Scientist: The target is a UPF0149 family protein from Mesorhizobium, possibly just one domain, and the binder is a 69-residue minibinder.

Target sequence: MSAFDDMALSDEALEALMAAKTSRPLVRTMSALDGFVTAAVNGPRCPDPQDWMCPTDHAVFASVARIHNRINETLFDRPQDYALHFATKPSGGIDPRPWCQGFYAAMNLNIKKWKRLLDLDNPHHGLLPILIYCVDKKGKPVLGKPRPGPETAHFIEHEAYKDIALVIPALRELHYVTRYGNPE

Starting binder: MSKVAKQAIENLEKSMKEIIENGNFPKSLRYYFLAWVLYVFNKHTKEEKEIIEKLLKEALKDFMKKVFN

Structure prediction before any mutation:
Amino acid sequence: MSAFDDMALSDEALEALMAAKTSRPLVRTMSALDGFVTAAVNGPRCPDPQDWMCPTDHAVFASVARIHNRINETLFDRPQDYALHFATKPSGGIDPRPWCQGFYAAMNLNIKKWKRLLDLDNPHHGLLPILIYCVDKKGKPVLGKPRPGPETAHFIEHEAYKDIALVIPALRELHYVTRYGNPE
Amino acid sequence: MSKVAKQAIENLEKSMKEIIENGNFPKSLRYYFLAWVLYVFNKHTKEEKEIIEKLLKEALKDFMKKVFN
């Protein structure tokens, strides 16, 4: 077990802290936090911990660090065990939106580093299954509003998010050199 | 990666060989995302890479038209 287990908050306490009006967290739910940390682990560069891990609050720092290490170690050692923690809708179905929005929030720590995956003239558009669920700061869909129709509605509500678990290992593979290797 | 994800990747590898040989993307919108995953994981010759990249660009345009249009 990591050194962070003794200092970390329970999941319930961490979620309560993120939801409180008096805190200013980057994300407000455990599902959004899982998406956020997944982007930090598998993005093109490791974000500066001071921008997202709350190093002055030891309990929050330990809680986030524990999640970070678990995701990274699972993908490295036991990729067959990797699982996303999507939220559930009030109706009981899967809701990928909090997870995807958390992922996008992490991208926005330094959006320029994600440029290769955001350029629609480039064949590396692996983020579309995530971004289709995201809104910008004004509440507008990041990819634009989907057209109405049963095929599009079915794809968004039932299919696109199912591929995100495959996309994450591919992102890790794509970014491995820029995170851990020489720049040249 | 889960056992289900490993099986999905194996199925996609077979489908990607058919795409390369036939020059056509499958009709399913899902295949675009999965083909990109396979492209990242697999090593390809320069010629195969060029064919796959052209097909992915064409599939992206079709996806954007069908979903956002």
């Amino acid at each position: 077990m990591s050194a962070f287990d003794d200092m970390a908050l329970s999941d319930e306490a961490l979620e309560a802290l993120m939801a409180a009006k008096t805190s200013r967290p980057l994300v407000r739910t455990m599902s959004a936090l899982d998406g956020f940390v997944t982007a930090a682990v598998n993005g093109p560069r490791c974000p500066d911990p001071q921008d997202w891990m709350c190093p002055t609050d030891h309990a929050v720092f330990a809680s986030v660090a524990r999640i970070h290490n678990r995701i990274n170690e699972t993908l490295f050692d036991r990729p067959q065990d990797y699982a996303l923690h999507f939220a559930t809708k009030p109706s009981g179905g899967i809701d990928p939106r909090p997870w995807c929005q958390g992922f996008y929030a992490a991208m926005n720590l330094n959006i320029k580093k994600w440029k290769r995956l955001l350029d629609l003239d480039n064949p590396h558009h692996g983020l579309l299954p995530i971004l289709i669920y995201c809104v910008d700061k004004k509440g507008k869909p990041v990819l634009g509003k989907p057209r109405p129709g049963p095929e599009t509605a079915h794809f968004i509500e039932h299919e696109a998010y199912k591929d995100i678990a495959l996309v994450i290992p591919a992102l890790r593979e794509l970014h491995y050199v820029t995170r851990y290797g020489n720049p040249e | 990666m889960s056992k289900v994800a490993k099986q999905a990747i194996e199925n996609l590898e077979k489908s990607m060989k058919e795409i390369i040989e036939n020059g056509n993307f499958p009709k399913s919108l899902r295949y675009y995302f999965l083909a990109w995953v396979l492209y990242v994981f697999n090593k390809h010759t320069k010629e195969e890479k060029e064919i796959i990249e052209k097909l992915l660009k064409e599939a992206l345009k079709d996806f954007m038209k069908k979903v956002f249009n």

What is the site like?

Colleague: It spans target helices and loops from L117 to L174, so residues numbered above 100 are the target's and lower ones the binder's. All the structures and binding effects here come from prediction, not laboratory measurement.

Scientist: What happens to binding if the first candidate takes A5L and Y39H?

Colleague: It is predicted to weaken. In the parent sequence, our best so far, A5 touches target L166 and Y39 rests against H124. The candidate has no reliable placement, so the cause is unclear.

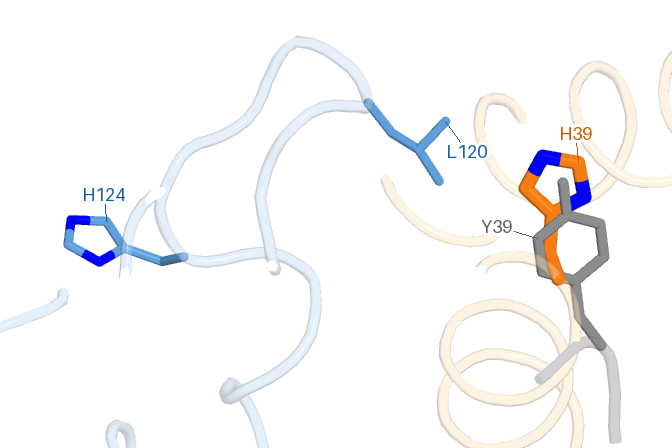
Y39H near target L120 and H124, with the old side chain gray, the new one orange and target residues blue. Dashes in these pictures mark polar contacts in a single prediction; some don't hold up in repeat predictions, and the text doesn't count them.

Scientist: Are F33T and L60A tolerated without loss of affinity?

Colleague: Yes, and predicted affinity even improves. On helix 2, F33 lay against target L128, P129 and F155; threonine instead hydrogen-bonds to D163 and touches L166. On helix 3, L60 met L120 and H125, whereas alanine only grazes L128. Binder L29 gains P129 and A160, so smaller neighbours may let it settle closer. Both substitutions enter the parent sequence.

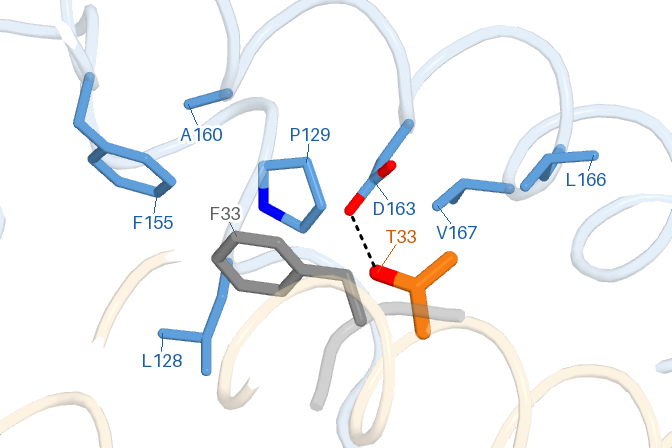
F33T among target L128, P129, F155, D163 and L166.

Scientist: Are F25L and L29M bad news for binding?

Colleague: Yes, according to the prediction. F25 covers target E151, T152 and F155, but leucine makes no lasting contact, perhaps lacking the ring's reach. Methionine at 29 keeps P129 and F155 and trades A160 for L128.

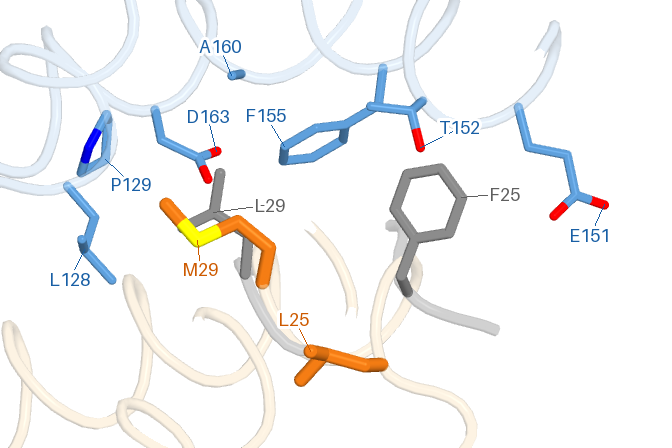
L29M and F25L near target L128, P129, E151, T152 and F155.

Scientist: What's the likely effect of L29N with T33Y?

Colleague: Likely a large loss, with no dependable modelled complex. Asparagine puts a polar amide where leucine met nonpolar target surface. Tyrosine replaces the threonine that bonds to D163, though bulk alone is a doubtful explanation, since phenylalanine fitted there originally.

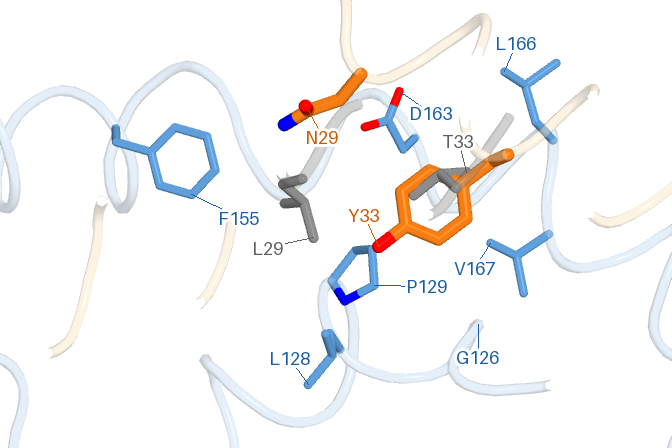
T33Y and L29N near target P129, F155, D163 and L166.

Scientist: And if we go with L34F and K57L?

Colleague: Predicted binding is roughly unchanged. Phenylalanine firms up a marginal contact with target L166, and leucine at 57 adds N122 and P123 to lysine's contact with D121. Binder W36 loses its backbone hydrogen bonds and gains a different one to H124, which may offset that. The parent sequence stays.

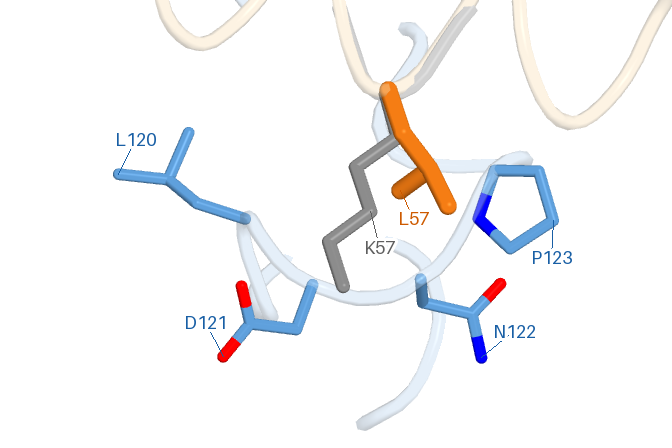
K57L beside target D121, N122 and P123.

Scientist: Does affinity survive V40K and F63I?

Colleague: No, it is predicted to fall sharply, and the binder's position becomes uncertain. V40 sits against target A170, E173 and L174, where lysine might have to bury its charge despite the nearby glutamate. F63I also removes a ring from F155.

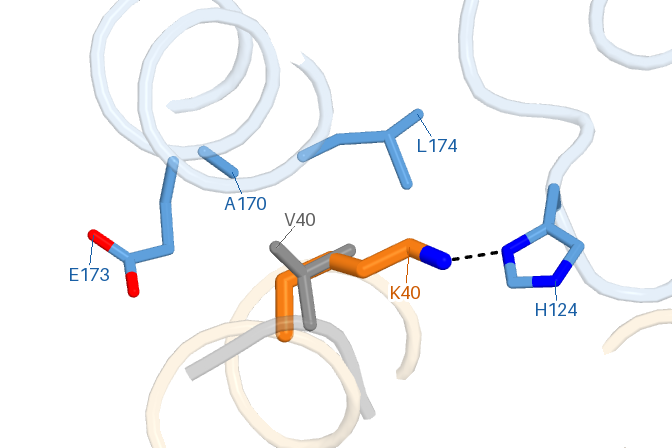
V40K near target A170, E173 and L174.

Scientist: Do L29Y and F41L spell trouble?

Colleague: Yes, weaker binding is expected. Tyrosine keeps leucine's partners, target P129, F155 and A160. Leucine at 41 retains A170 and E173 but loses P169, and binder V40 loses E173, suggesting looser packing at that end of helix 2.

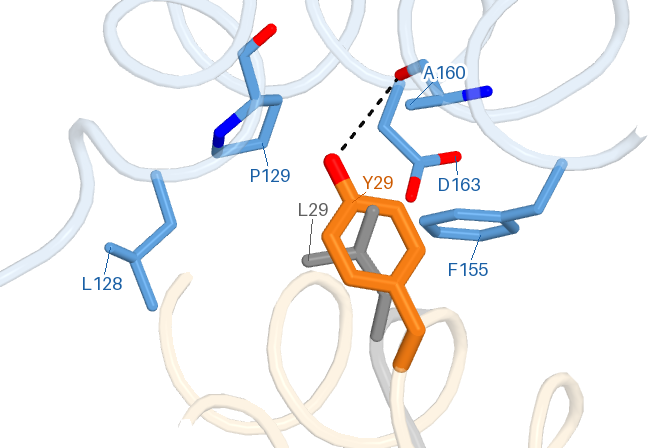
L29Y among target P129, F155 and A160.

Scientist: What should we expect from L29I with T33R?

Colleague: A large predicted loss, with no trustworthy docking. Isoleucine branches closer to the backbone than leucine and may fit poorly against target P129 and F155. Arginine could pair with D163 in principle, but the partly nonpolar space threonine occupies may not suit a long, charged chain.

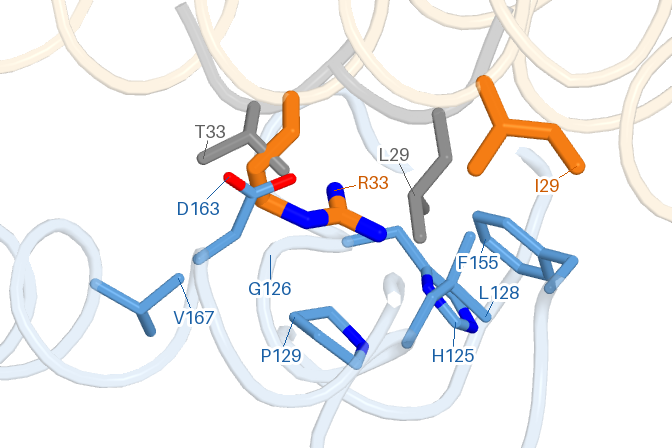
T33R and L29I near target P129, F155 and D163.

Scientist: What happens with F25Y and F68R?

Colleague: Predicted binding gets much weaker, and no clear arrangement emerges. F68 nestles against target I132 and the loop from L143 to P146, a largely nonpolar spot that probably disfavors arginine. Tyrosine's added hydroxyl near E151, T152 and F155 could also contribute.

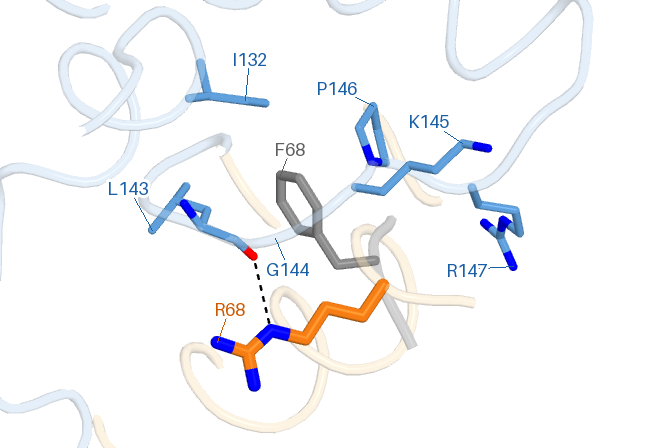
F68R near target I132, L143, G144, K145 and P146.

Scientist: Are W36Q and E53V tolerated?

Colleague: No, the modelled loss is large, with no credible binding position. W36 hydrogen-bonds to the backbone of target H124 and H125 and reaches G126, V167, A170 and L171. Glutamine can donate hydrogen bonds but probably cannot fill that space. E53V also alters a contact with P123.

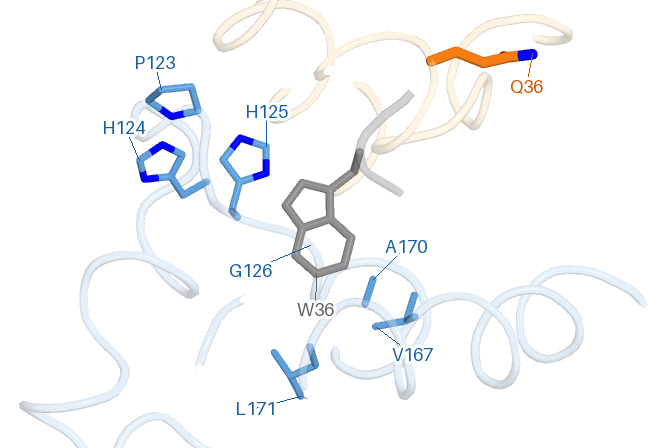
W36Q, laid onto the earlier design's pose, near target H124, H125, V167 and A170.

Scientist: Is T33R with V67D bad news?

Colleague: Yes, predicted binding is far worse, without a convincing complex. Arginine again displaces the threonine beside target D163 and L166. V67 bonds to R147 backbone to backbone, which aspartate could also do, so that contact does not explain the result.

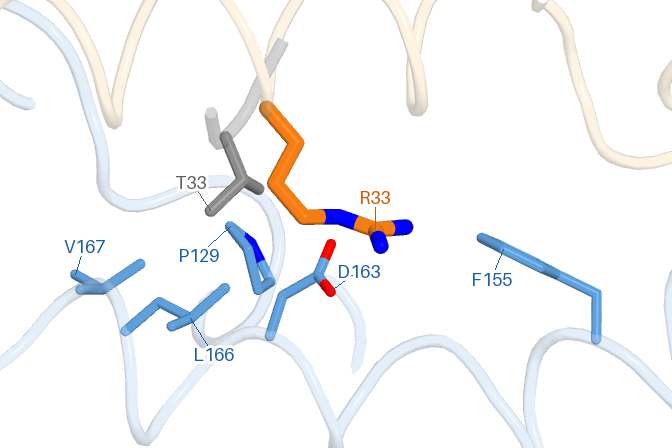
T33R, laid onto the earlier design's pose, near target F155, D163 and L166.

Scientist: What's the likely effect of L29V and E53M?

Colleague: Likely a loss in binding. Valine keeps target F155 but no longer reaches P129 or A160, while methionine touches P123 just as glutamate did. The shorter side chain at 29 is the more plausible cause.

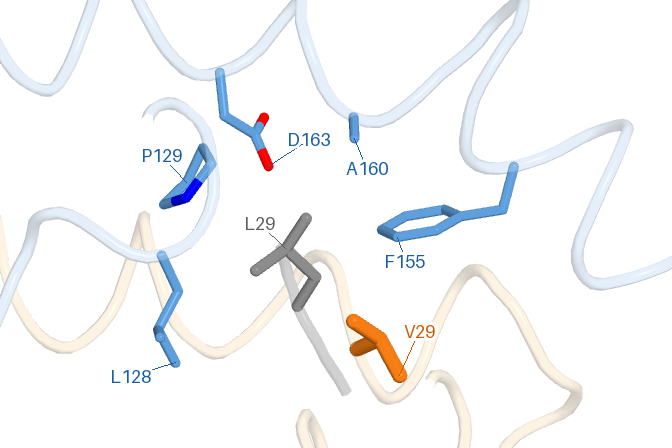
L29V near target P129, F155 and A160.

Scientist: What if we go with F41L and E53D?

Colleague: Binding weakens in the prediction. Aspartate still touches target P123, but leucine again misses P169, and binder T33 loses its hydrogen bond to D163. Both F41L candidates lose P169 and fare worse, which suggests the ring's reach matters.

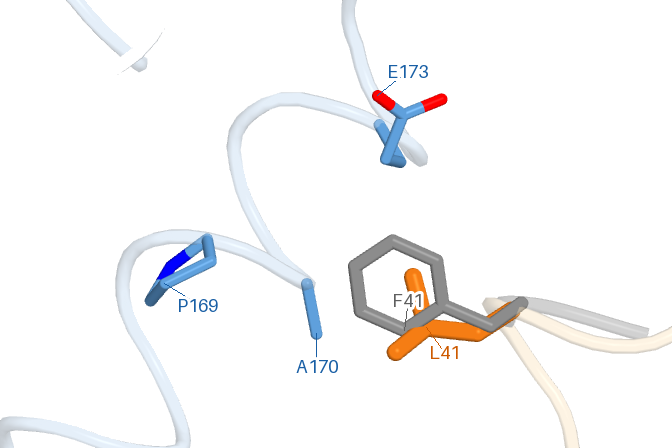
F41L beside target P169, A170 and E173.

Scientist: Can the binder take W36F and F63N without losing affinity?

Colleague: No, predicted affinity drops steeply and the placement is unreliable. Phenylalanine is smaller than tryptophan and lacks its ring NH for bonding to the target backbone. Asparagine removes F63's aromatic contact with F155. Either could be responsible.

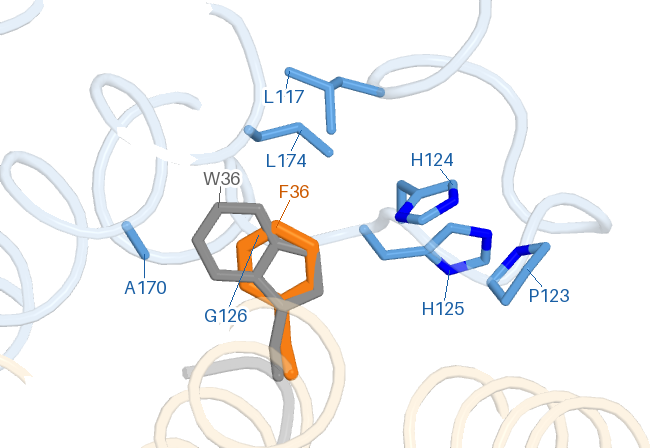
W36F near target H124, H125, G126 and A170.

Scientist: Do L29E and K65H hurt binding?

Colleague: Yes, badly, in a prediction that settles on no firm pose. Glutamate brings a charge to target P129, F155 and A160, close to acidic E159 and D163, which is probably unfavorable. K65 bonds to R147 through backbone, so histidine's effect is harder to read.

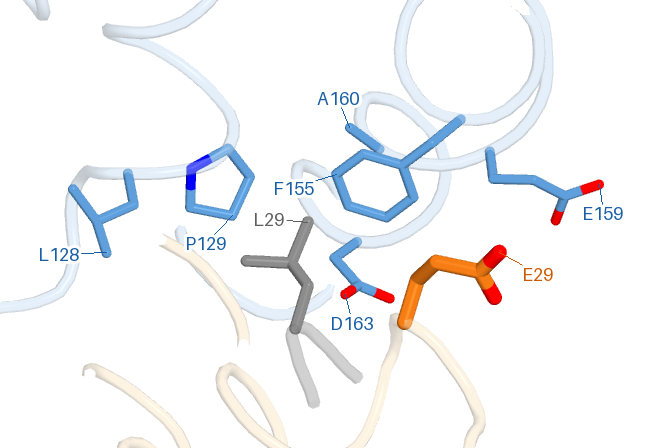
L29E near target P129, F155, E159, A160 and D163.

Scientist: What's the likely effect of M16R with V40I?

Colleague: Likely a large gain. Neither residue at 16, on helix 1, keeps any contact with the target. Isoleucine meets the same A170, E173 and L174 as valine, and its extra carbon may fill that spot better. Binder L29 and R30 make new contacts with D163, although T33 loses its hydrogen bond there. The contacts alone do not explain so large a gain or separate the substitutions. Both are kept.

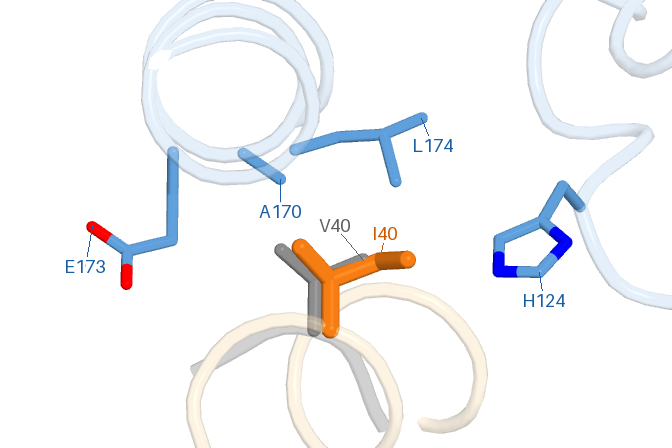
V40I beside target A170, E173 and L174.

Scientist: Which design comes out best overall?

Colleague: That one, carrying M16R, F33T, V40I and L60A. It is predicted to bind far better than the start, with a confidently modelled interface.

Final binder: MSKVAKQAIENLEKSRKEIIENGNFPKSLRYYTLAWVLYIFNKHTKEEKEIIEKLLKEAAKDFMKKVFN

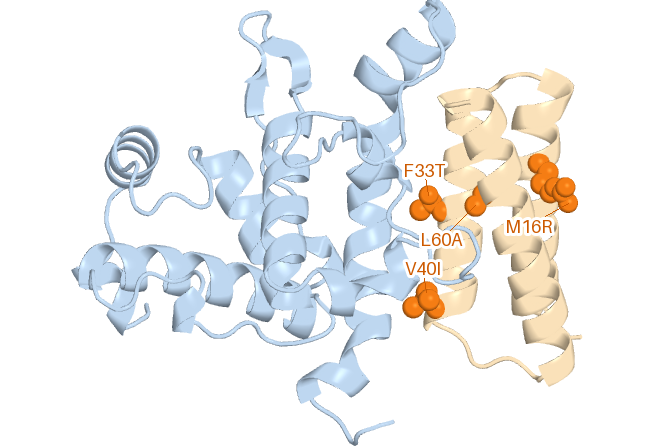
The final complex, with the target pale blue, the binder pale orange and the side chains that differ from the start as orange spheres.

Scientist: So what does this target want from a binder?

Colleague: Every candidate changes two positions, so single preferences are inferences. Along helix 2, the predictions favor F25 against target F155, leucine at 29 against P129 and A160, and a small threonine at 33 beside D163, which forms a salt bridge with binder R30. Further along, they favor tryptophan at 36 bonding to the H124 backbone, isoleucine at 40 against A170 and L174, and phenylalanine at 41 reaching P169.

On helix 3, they favor alanine at 60 alongside T33, phenylalanine at 63 against F155 and at 68 against I132 and L143, and backbone hydrogen bonds from residues 65 to 67 to R147. Positions 34 and 57 appear more forgiving. The predictions argue against charges at 29, 33, 40 and 68, reshaping L29, and shrinking the aromatic side chains at 25, 36, 41 and 63.